# Engineering an Antibody Fv Against a P-II Family Protein

The target was a nitrogen regulatory protein of the P-II family from Bacteroidota.

Target sequence: MKMLVITSIKEDLLAVTHILEKAKVPVFSVTDTIGHKSEHNNYVLNNWFASGDAQTSALFFFSFTDDDKAQQALELVKKFNNETPSAFPIRAFIVPVEASSY

Starting Fv, with heavy (HC) and light (LC) chains each numbered sequentially: VH: EVQLVESGGGLVQPGGSLKLSCAASGFTFSSYNMNWVRQAPGKGLEWVARIGAKILDYDTYYADSVKDRFTISRDDSKNTAYLQMNNLKTEDTAVYYCARDRVRSRNSFRYWGQGTLVTVSS VL: QTVVTQEPSLTVSPGGTVTLTCGSSTGDSGQLRNENWVQQKPGQAPRGLIGSSNRKYSGTPARFSGSLLGGKAALTLSGVQPEDEAEYYCLLLTEKGDVFGGGTKLTVL

The two are predicted to dock like this:
């Protein structure tokens, strides 16, 4: 079992949902998050801040799923980033699960 | 220059059919979602249908008001999206616009066509 | 089903400031909301102004800004010009379909 984590901008909700469905991830959670950065560290995010704020609204997706489904989702994220370039890449992480109550 | 040109509108009787076309240029058509949005005379905008880009496996979605009567499609080799409208009703009378949408960082109907008028009356 | 609510009309003097709001009727927390703003001048096709609640498209005048205000999406025009007289639609992007608001008619006088 792995924890699959995906982060994106709000506009990528449909793309990430499609990736998770294509990878056959059976269940996932999504929530709004606020990304924070220093003013001078991320030129790519300047287009997110109409007012110049150092904070961005983003989405945080997570799922506890099989190793093969987590890996497939990661590869699809790489494919989407490569084939549909954006100033705001989708990020994916696979985290080992040490223990679970399940 | 991004261009979207709708065509195929006209006068039709209730229960009839029409097929609309949206010819696209100035961008890689297969990389974008395509949408139809309509506006009845003197009324607001109503989203009608979406067909996904190639990477989204051309997934289709419809407003409840048109589900099972309208079919959205695309031919990427012709840079054209289509709306097949069957069993037309008087409430389908509207200007029909097409609009593109990015798969990533959706720019949410930045570019629109000029529209094509569909009139459904007896 | 989701309903997007906007003020039916607003009036502002030239050079003034006005804020248009966009609310959802579903009682959603707004966590997945992706509100967008579309301008339509009389007799013209619509055009997009702002995506993702606050992301201006190239060519959108600097006087337009998007924000969240009290759990609603907001479009603020600062230093309104006569050419800003138009109908403004809020658009909520959802996973399975998109929803327009009823539109706000902005009168500049």
């Amino acid at each position: 079992m792995k924890m699959l984590v995906i982060t994106s901008i709000k506009e990528d909700l449909l793309a990430v949902t499609h990736i998770l469905e294509k990878a056959k991830v059976p269940v996932f959670s999504v929530t709004d998050t606020i990304g924070h950065k220093s003013e001078h560290n991320n030129y790519v995010l300047n287009n997110w801040f109409a007012s110049g704020d150092a904070q961005t609204s983003a989405l945080f997706f997570f799922s506890f799923t099989d190793d093969d489904k987590a890996q497939q989702a990661l590869e699809l994220v790489k494919k989407f980033n490569n084939e549909t370039p954006s100033a705001f890449p989708i990020r994916a992480f696979i985290v080992p699960v040490e223990a679970s109550s399940y | 220059e991004v261009q979207l040109v709708e065509s195929g509108g006209g006068l039709v009787q209730p229960g009839g059919s029409l097929k609309l076309s949206c010819a696209a240029s100035g961008f890689t058509f297969s990389s974008y979602n395509m949408n139809w949005v309509r506006q009845a005379p003197g009324k607001g905008l109503e989203w009608v249908a979406r067909i996904g880009a190639k990477i989204l496996d051309y997934d289709t979605y419809y407003a409840d008001s048109v589900k099972d009567r309208f079919t959205i499609s695309r031919d990427d080799s012709k840079n054209t999206a289509y709306l097949q409208m069957n069993n037309l009703k008087t409430e389908d009378t509207a200007v029909y616009y097409c609009a593109r949408d990015r798969v990533r960082s959706r720019n949410s109907f930045r570019y629109w066509g000029q529209g094509t008028l569909v009139t459904v009356s007896s | 089903q989701t309903v997007v609510t906007q003020e039916p009309s607003l009036t502002v003097s030239p050079g003034g400031t006005v804020t248009l709001t966009c609310g959802s009727s579903t009682g959603d927390s707004g966590q997945l909301r992706n509100e967008n703003w579309v301008q339509q001048k009389p007799g013209q096709a619509p055009r997009g102004l702002i995506g993702s609640s606050n992301r201006k498209y190239s060519g959108t005048p600097a006087r337009f800004s998007g924000s969240l205000l009290g759990g609603k999406a907001a479009l603020t025009l600062s230093g309104v010009q006569p050419e800003d007289e138009a109908e403004y639609y809020c658009l909520l992007l959802t996973e399975k379909g998109d929803v327009f608001g009823g539109g706000t008619k902005l009168t500049v006088l």

Every structure and outcome described here was computed, and none rests on a binding measurement.

## 1. LC L32F

The mutation LC L32F left predicted binding essentially unchanged, so the starting Fv remained the incumbent, the best design so far. In CDR-L1, leucine had rested against target Leu13 and Val30. Phenylalanine kept those contacts and also reached target Leu59, suggesting that this hydrophobic patch had room for a ring but little need of one.

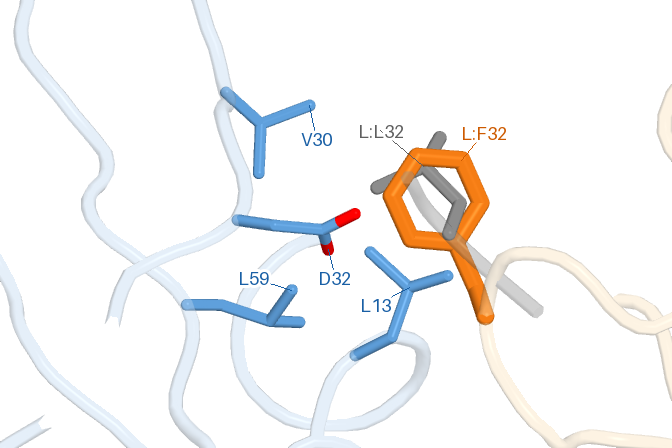
LC L32F beside target Leu13, Val30, Asp32 and Leu59, with the old side chain gray, the new one orange and target residues blue. Dashes in these pictures mark polar contacts in a single prediction; some don't hold up in repeat predictions, and the text doesn't count them.

## 2. HC I55H and HC V103Y

Together, HC I55H and HC V103Y caused a large predicted loss. HC Ile55 in CDR-H2 had lain against target Phe80 and Glu83, while HC Val103 in CDR-H3 met the same phenylalanine. The mutant could not be placed reliably on the target. Its new rings may have crowded this helix, although neither mutation could be blamed individually.

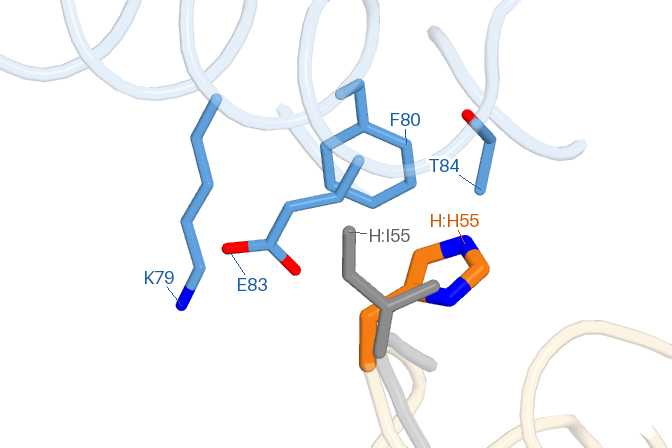
HC I55H, overlaid on the incumbent's pose, near target Lys79, Phe80, Glu83 and Thr84.

## 3. HC I55M

With HC I55M alone, predicted binding was much weaker. Isoleucine's contacts with target Phe80 and Glu83 gave way to an uncertain binding arrangement. Methionine is also hydrophobic, but it is longer and more flexible, so shape probably mattered here as well as nonpolar character.

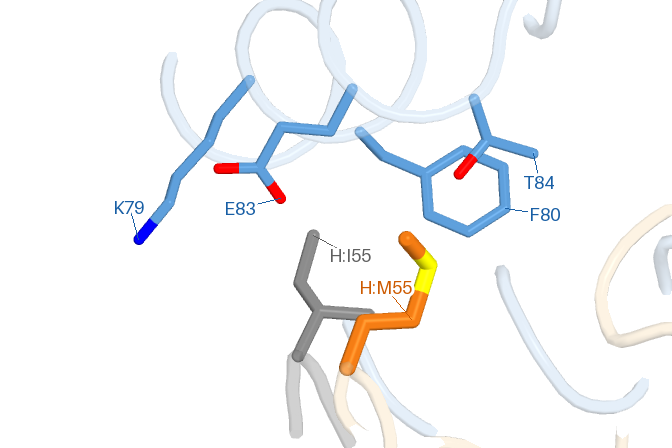
HC I55M beside target Lys79, Phe80, Glu83 and Thr84.

## 4. HC S105W

HC S105W was roughly neutral in the model and was not retained. Tryptophan preserved the hydrogen bond from this CDR-H3 position's backbone to target Asp12 and added packing against target Ile9, Glu11 and Phe88. Meanwhile, LC Leu32 lost touch with target Leu13, which may have offset the added contacts.

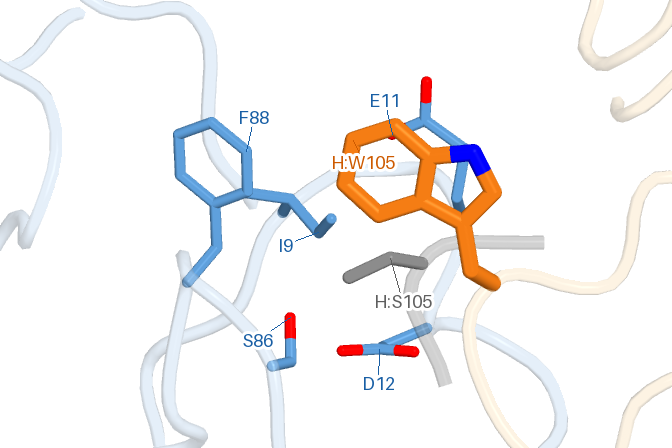
HC S105W among target Ile9, Glu11, Asp12 and Phe88.

## 5. HC R104P

The modelled interface deteriorated sharply with HC R104P. From CDR-H3, arginine had formed a salt bridge with target Asp12, leaned on that residue and Ile90, and hydrogen-bonded to target Asn81 and the backbone of Phe88. No dependable complex emerged for the mutant. Proline offers neither a charge nor a hydrogen-bond donor, and its ring may also have distorted the loop.

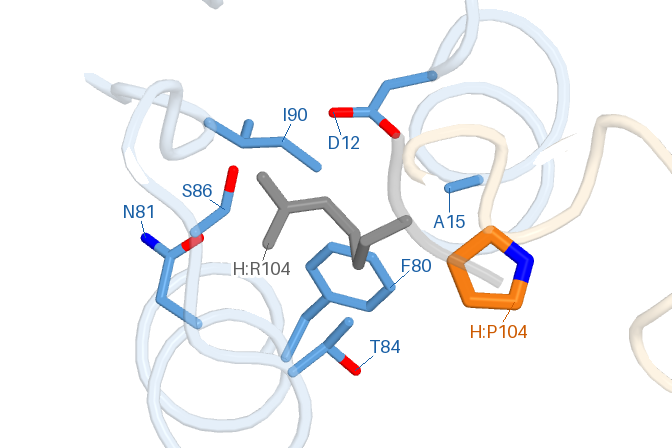
HC R104P near target Asp12, Phe80, Asn81 and Ile90.

## 6. HC V103M and LC S52N

The mutant carrying HC V103M and LC S52N was far less likely to bind, by the model. HC Val103 had touched target Phe80, and LC Ser52 in CDR-L2 had sat against target Glu11 and hydrogen-bonded to it. Either longer side chain might have overfilled its site, but the mutant's position was too uncertain to tell.

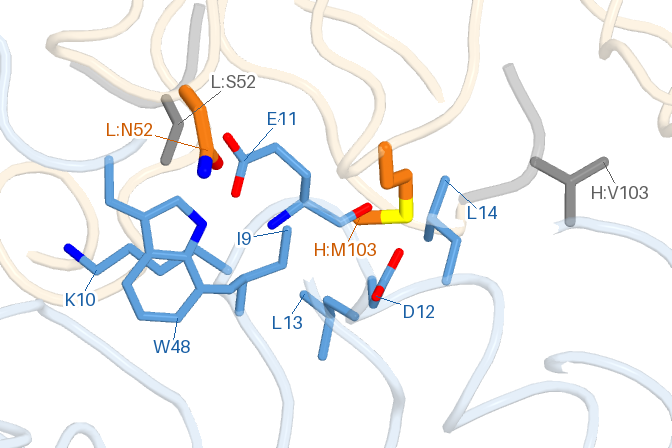
HC V103M and LC S52N, overlaid on the incumbent's pose, with target residues including Lys10, Glu11 and Asp12.

## 7. HC V103I and LC R33Q

Pairing HC V103I with LC R33Q brought a large predicted loss. The valine had contacted target Phe80, whereas LC Arg33 in CDR-L1 had only grazed target Lys10. These modest contacts did not readily explain so large an effect, and the mutant gave no trustworthy structure for comparison.

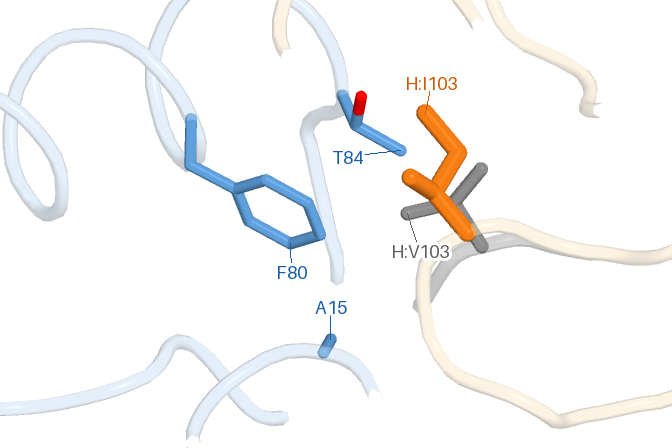
HC V103I beside target Ala15, Phe80 and Thr84.

## 8. HC D57T and LC G30Y

Predicted binding became much weaker with HC D57T and LC G30Y. HC Asp57 in CDR-H2 had made a salt bridge with target Lys22, while LC Gly30 in CDR-L1 had brushed target Asp32. The new contacts could not be established. Neutral threonine cannot form a salt bridge, and replacing glycine restricts a loop's backbone, so either mutation could have contributed.

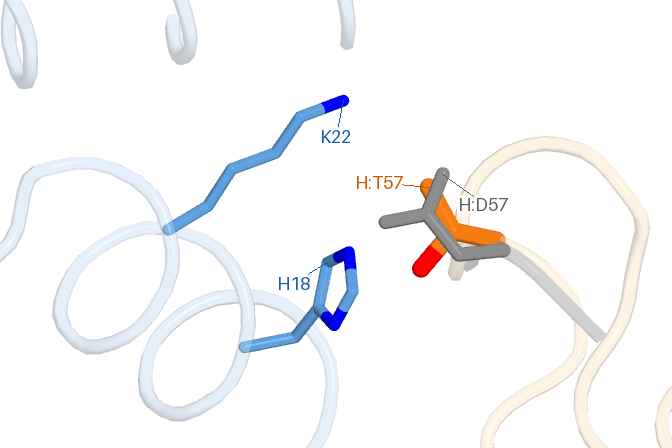
HC D57T beside target His18 and Lys22.

## 9. HC S105R

The modelled interface improved with HC S105R, and this mutant became the incumbent. The serine's backbone had hydrogen-bonded to target Asp12. Arginine instead made a backbone-to-backbone hydrogen bond with target Glu11 and lay against target Leu14.

The effects spread to CDR-H2, where HC Leu56 exchanged target Phe80 for Leu14, HC Asp57 settled against target His18, and HC Asp59 hydrogen-bonded to that histidine. HC Arg104 lost its packing against target Asp12 and Ile90 but kept its salt bridge. Because the new arginine formed no salt bridge itself, the gain may have come from its long aliphatic stem and a reseating of the loops.

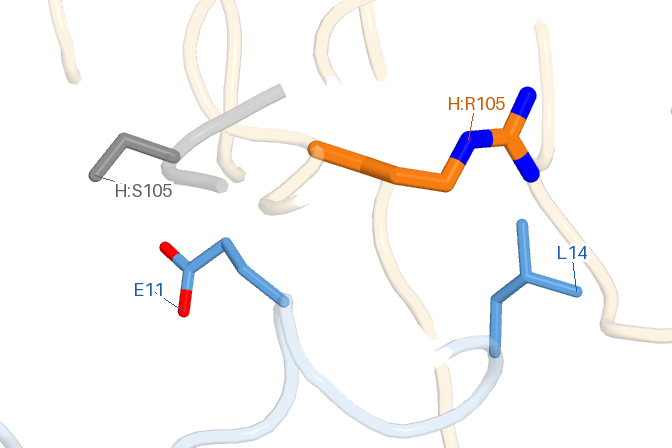
HC S105R near target Glu11 and Leu14, with the previous binder overlaid on the new pose.

## 10. HC R104Q

Against the new incumbent, HC R104Q produced a large predicted loss. Besides pairing with target Asp12, HC Arg104 now lay along target Phe80, Thr84 and Ser86, with hydrogen bonds to target Ser86 and the backbones of Thr84 and Phe88. The mutant had no well-defined placement. Glutamine can donate hydrogen bonds, so the result suggested a need for arginine's charge or reach.

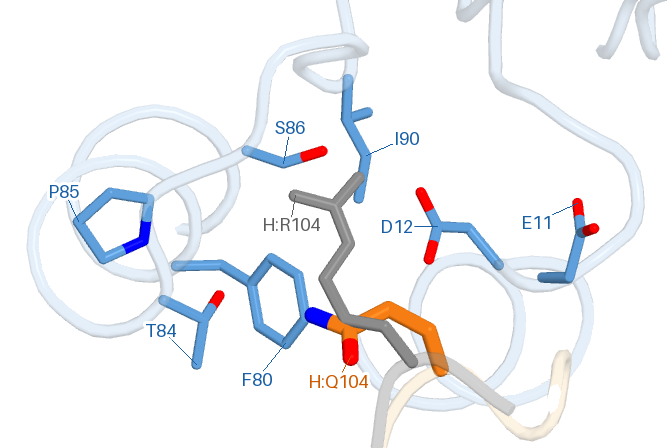
HC R104Q, overlaid on the incumbent's pose, near target Asp12, Phe80, Thr84 and Ser86.

## 11. LC D28A

LC D28A made no appreciable difference to predicted binding, and the incumbent stood. Neither aspartate nor alanine at this CDR-L1 position touched the target consistently, as would be expected of a side chain outside the working interface.

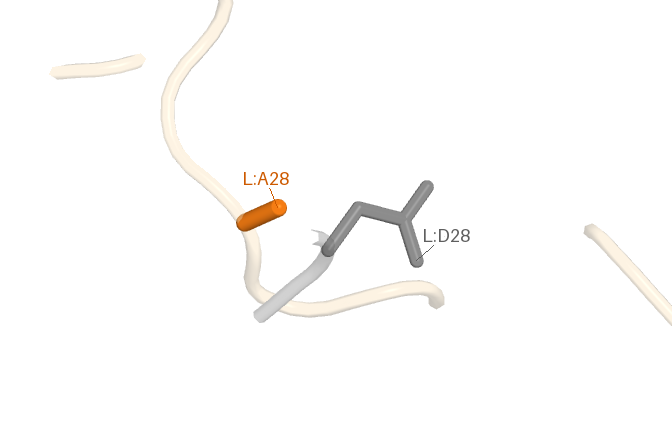
LC D28A, with no target residue near enough to be drawn.

## 12. HC R104E

By the model, HC R104E made the Fv far less likely to bind. Arginine's network around target Asp12 had no reliably modelled counterpart in the mutant. Glutamate would be expected to repel that aspartate and could not donate hydrogen bonds to the nearby backbone carbonyls. Since neutral replacements had also fared badly, losing arginine was probably damaging enough in itself.

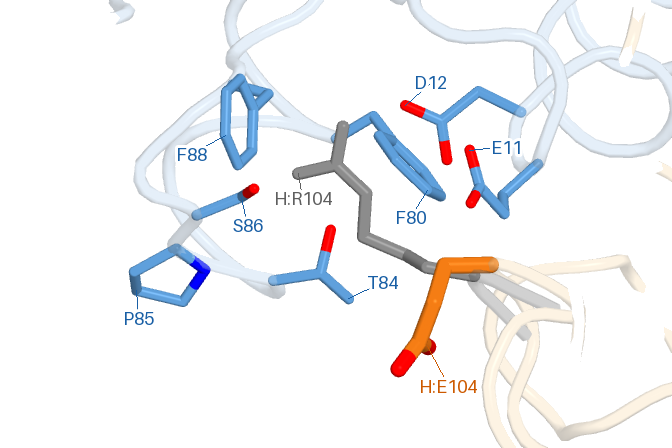
HC R104E, overlaid on the incumbent's pose, near target Asp12, Thr84, Ser86 and Phe88.

## 13. HC D57V and LC Q31K

With HC D57V and LC Q31K, the modelled interface deteriorated greatly. HC Asp57 had engaged target His18 through packing and a hydrogen bond, and target Lys22 through a salt bridge. LC Gln31 in CDR-L1 had scarcely reached target Asp32. Loss of the aspartate's polar contacts was a plausible cause, but the mutant's geometry was unresolved and the lysine could also have contributed.

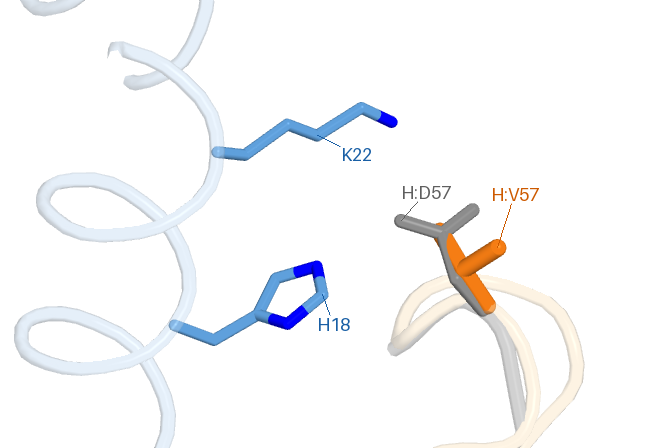
HC D57V, overlaid on the incumbent's pose, beside target His18 and Lys22.

## 14. LC R33F and LC S52N

Predicted binding was weaker with LC R33F and LC S52N, though the drop was smaller than the preceding losses. The arginine had skimmed target Lys10, and the serine had hydrogen-bonded to target Glu11. How the mutant sat remained unclear. Phenylalanine may have suited these charged surroundings poorly, or asparagine may have missed the serine's bonding geometry.

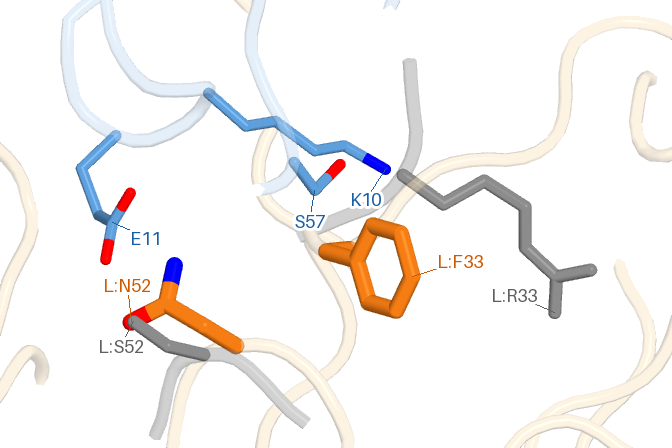
LC R33F and LC S52N with target Lys10, Glu11 and Ser57.

## 15. LC N34R and LC S52Q

Combining LC N34R and LC S52Q led to a large predicted loss. Both positions had faced target Glu11, LC Asn34 of CDR-L1 marginally and LC Ser52 through its hydrogen bond. Arginine could in principle pair with that glutamate, but no credible complex resulted. The longer side chains may have crowded the same small space.

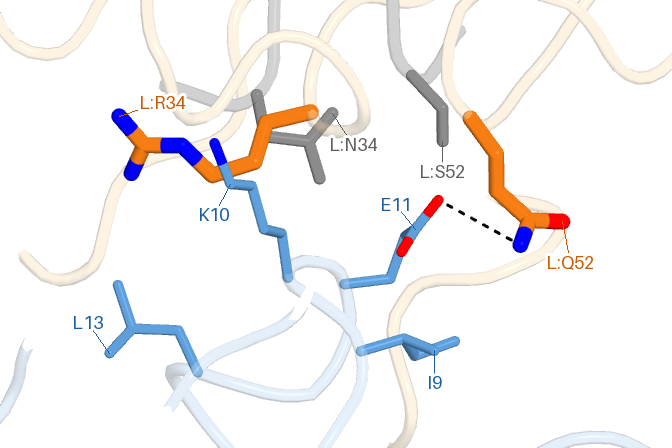
LC N34R and LC S52Q near target Ile9, Lys10, Glu11 and Leu13.

## 16. HC I55V and HC V103E

The mutant with HC I55V and HC V103E had much weaker predicted binding. Both original residues had pressed against target Phe80, with the isoleucine also meeting target Glu83. Their replacements could not be located with confidence. Shortening one hydrophobic side chain and charging the other probably disrupted packing around the ring, although the effects could not be separated.

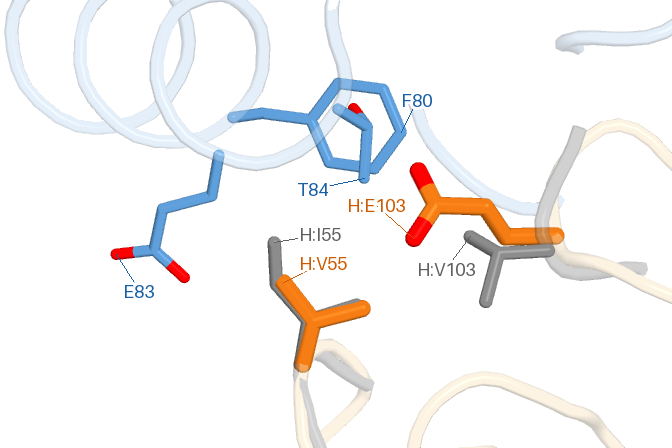
HC I55V and HC V103E, overlaid on the incumbent's pose, near target Phe80, Glu83 and Thr84.

## 17. LC Q31N and LC E95V

Combining LC Q31N and LC E95V gave a large predicted gain, and both were retained. Where glutamine had hardly touched target Asp32, the shorter LC Asn31 fitted against it and hydrogen-bonded to target Ser57.

In CDR-L3, LC Glu95 had made only glancing contact with target Leu13, Leu14 and Thr17, whereas valine nestled against them. A nonpolar side chain presumably suited this leucine-bearing helix face better. It also removed a negative charge that had lain near target Glu21 in the starting complex. Neither mutation was examined alone, so the gain belonged to the pair.

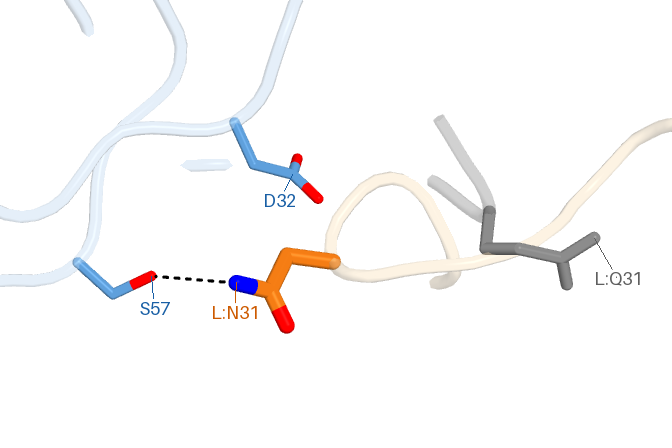
LC Q31N beside target Asp32 and Ser57, with the previous binder overlaid on the new pose.

## What the target wants from a binder

The best design overall carried HC S105R, LC Q31N and LC E95V. Its predicted binding was much stronger than that of the starting Fv, and its interface was modelled with moderate confidence.

Final Fv: VH: EVQLVESGGGLVQPGGSLKLSCAASGFTFSSYNMNWVRQAPGKGLEWVARIGAKILDYDTYYADSVKDRFTISRDDSKNTAYLQMNNLKTEDTAVYYCARDRVRRRNSFRYWGQGTLVTVSS VL: QTVVTQEPSLTVSPGGTVTLTCGSSTGDSGNLRNENWVQQKPGQAPRGLIGSSNRKYSGTPARFSGSLLGGKAALTLSGVQPEDEAEYYCLLLTVKGDVFGGGTKLTVL

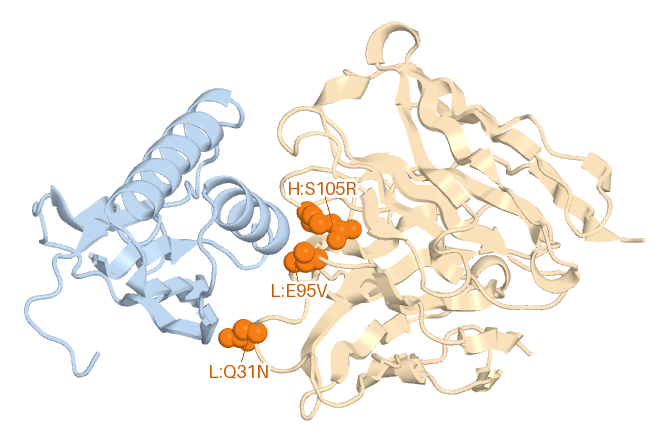
The whole final complex, with the target pale blue, the binder pale orange and side chains that differ from the start as orange spheres.

The predictions most clearly favored arginine at HC 104, facing target Asp12 and nearby backbone groups, and isoleucine at HC 55, against target Phe80. At HC 105 they favored arginine lying along target Leu14, while tryptophan brought no advantage. As a pair, they favored a short polar amide at LC 31, near target Ser57, and a small hydrophobic residue at LC 95, on target Leu13 and Leu14.

Less directly, paired mutations supported keeping the acidic HC Asp57 by target His18 and Lys22, the compact HC Val103 by target Phe80, and the small hydroxyl of LC Ser52 by target Glu11. LC 32 tolerated a larger hydrophobic side chain, and LC 28 tolerated losing its charge. The predictions argued against replacing HC Arg104, reshaping the side chains around target Phe80, neutralizing HC Asp57 or lengthening LC Ser52.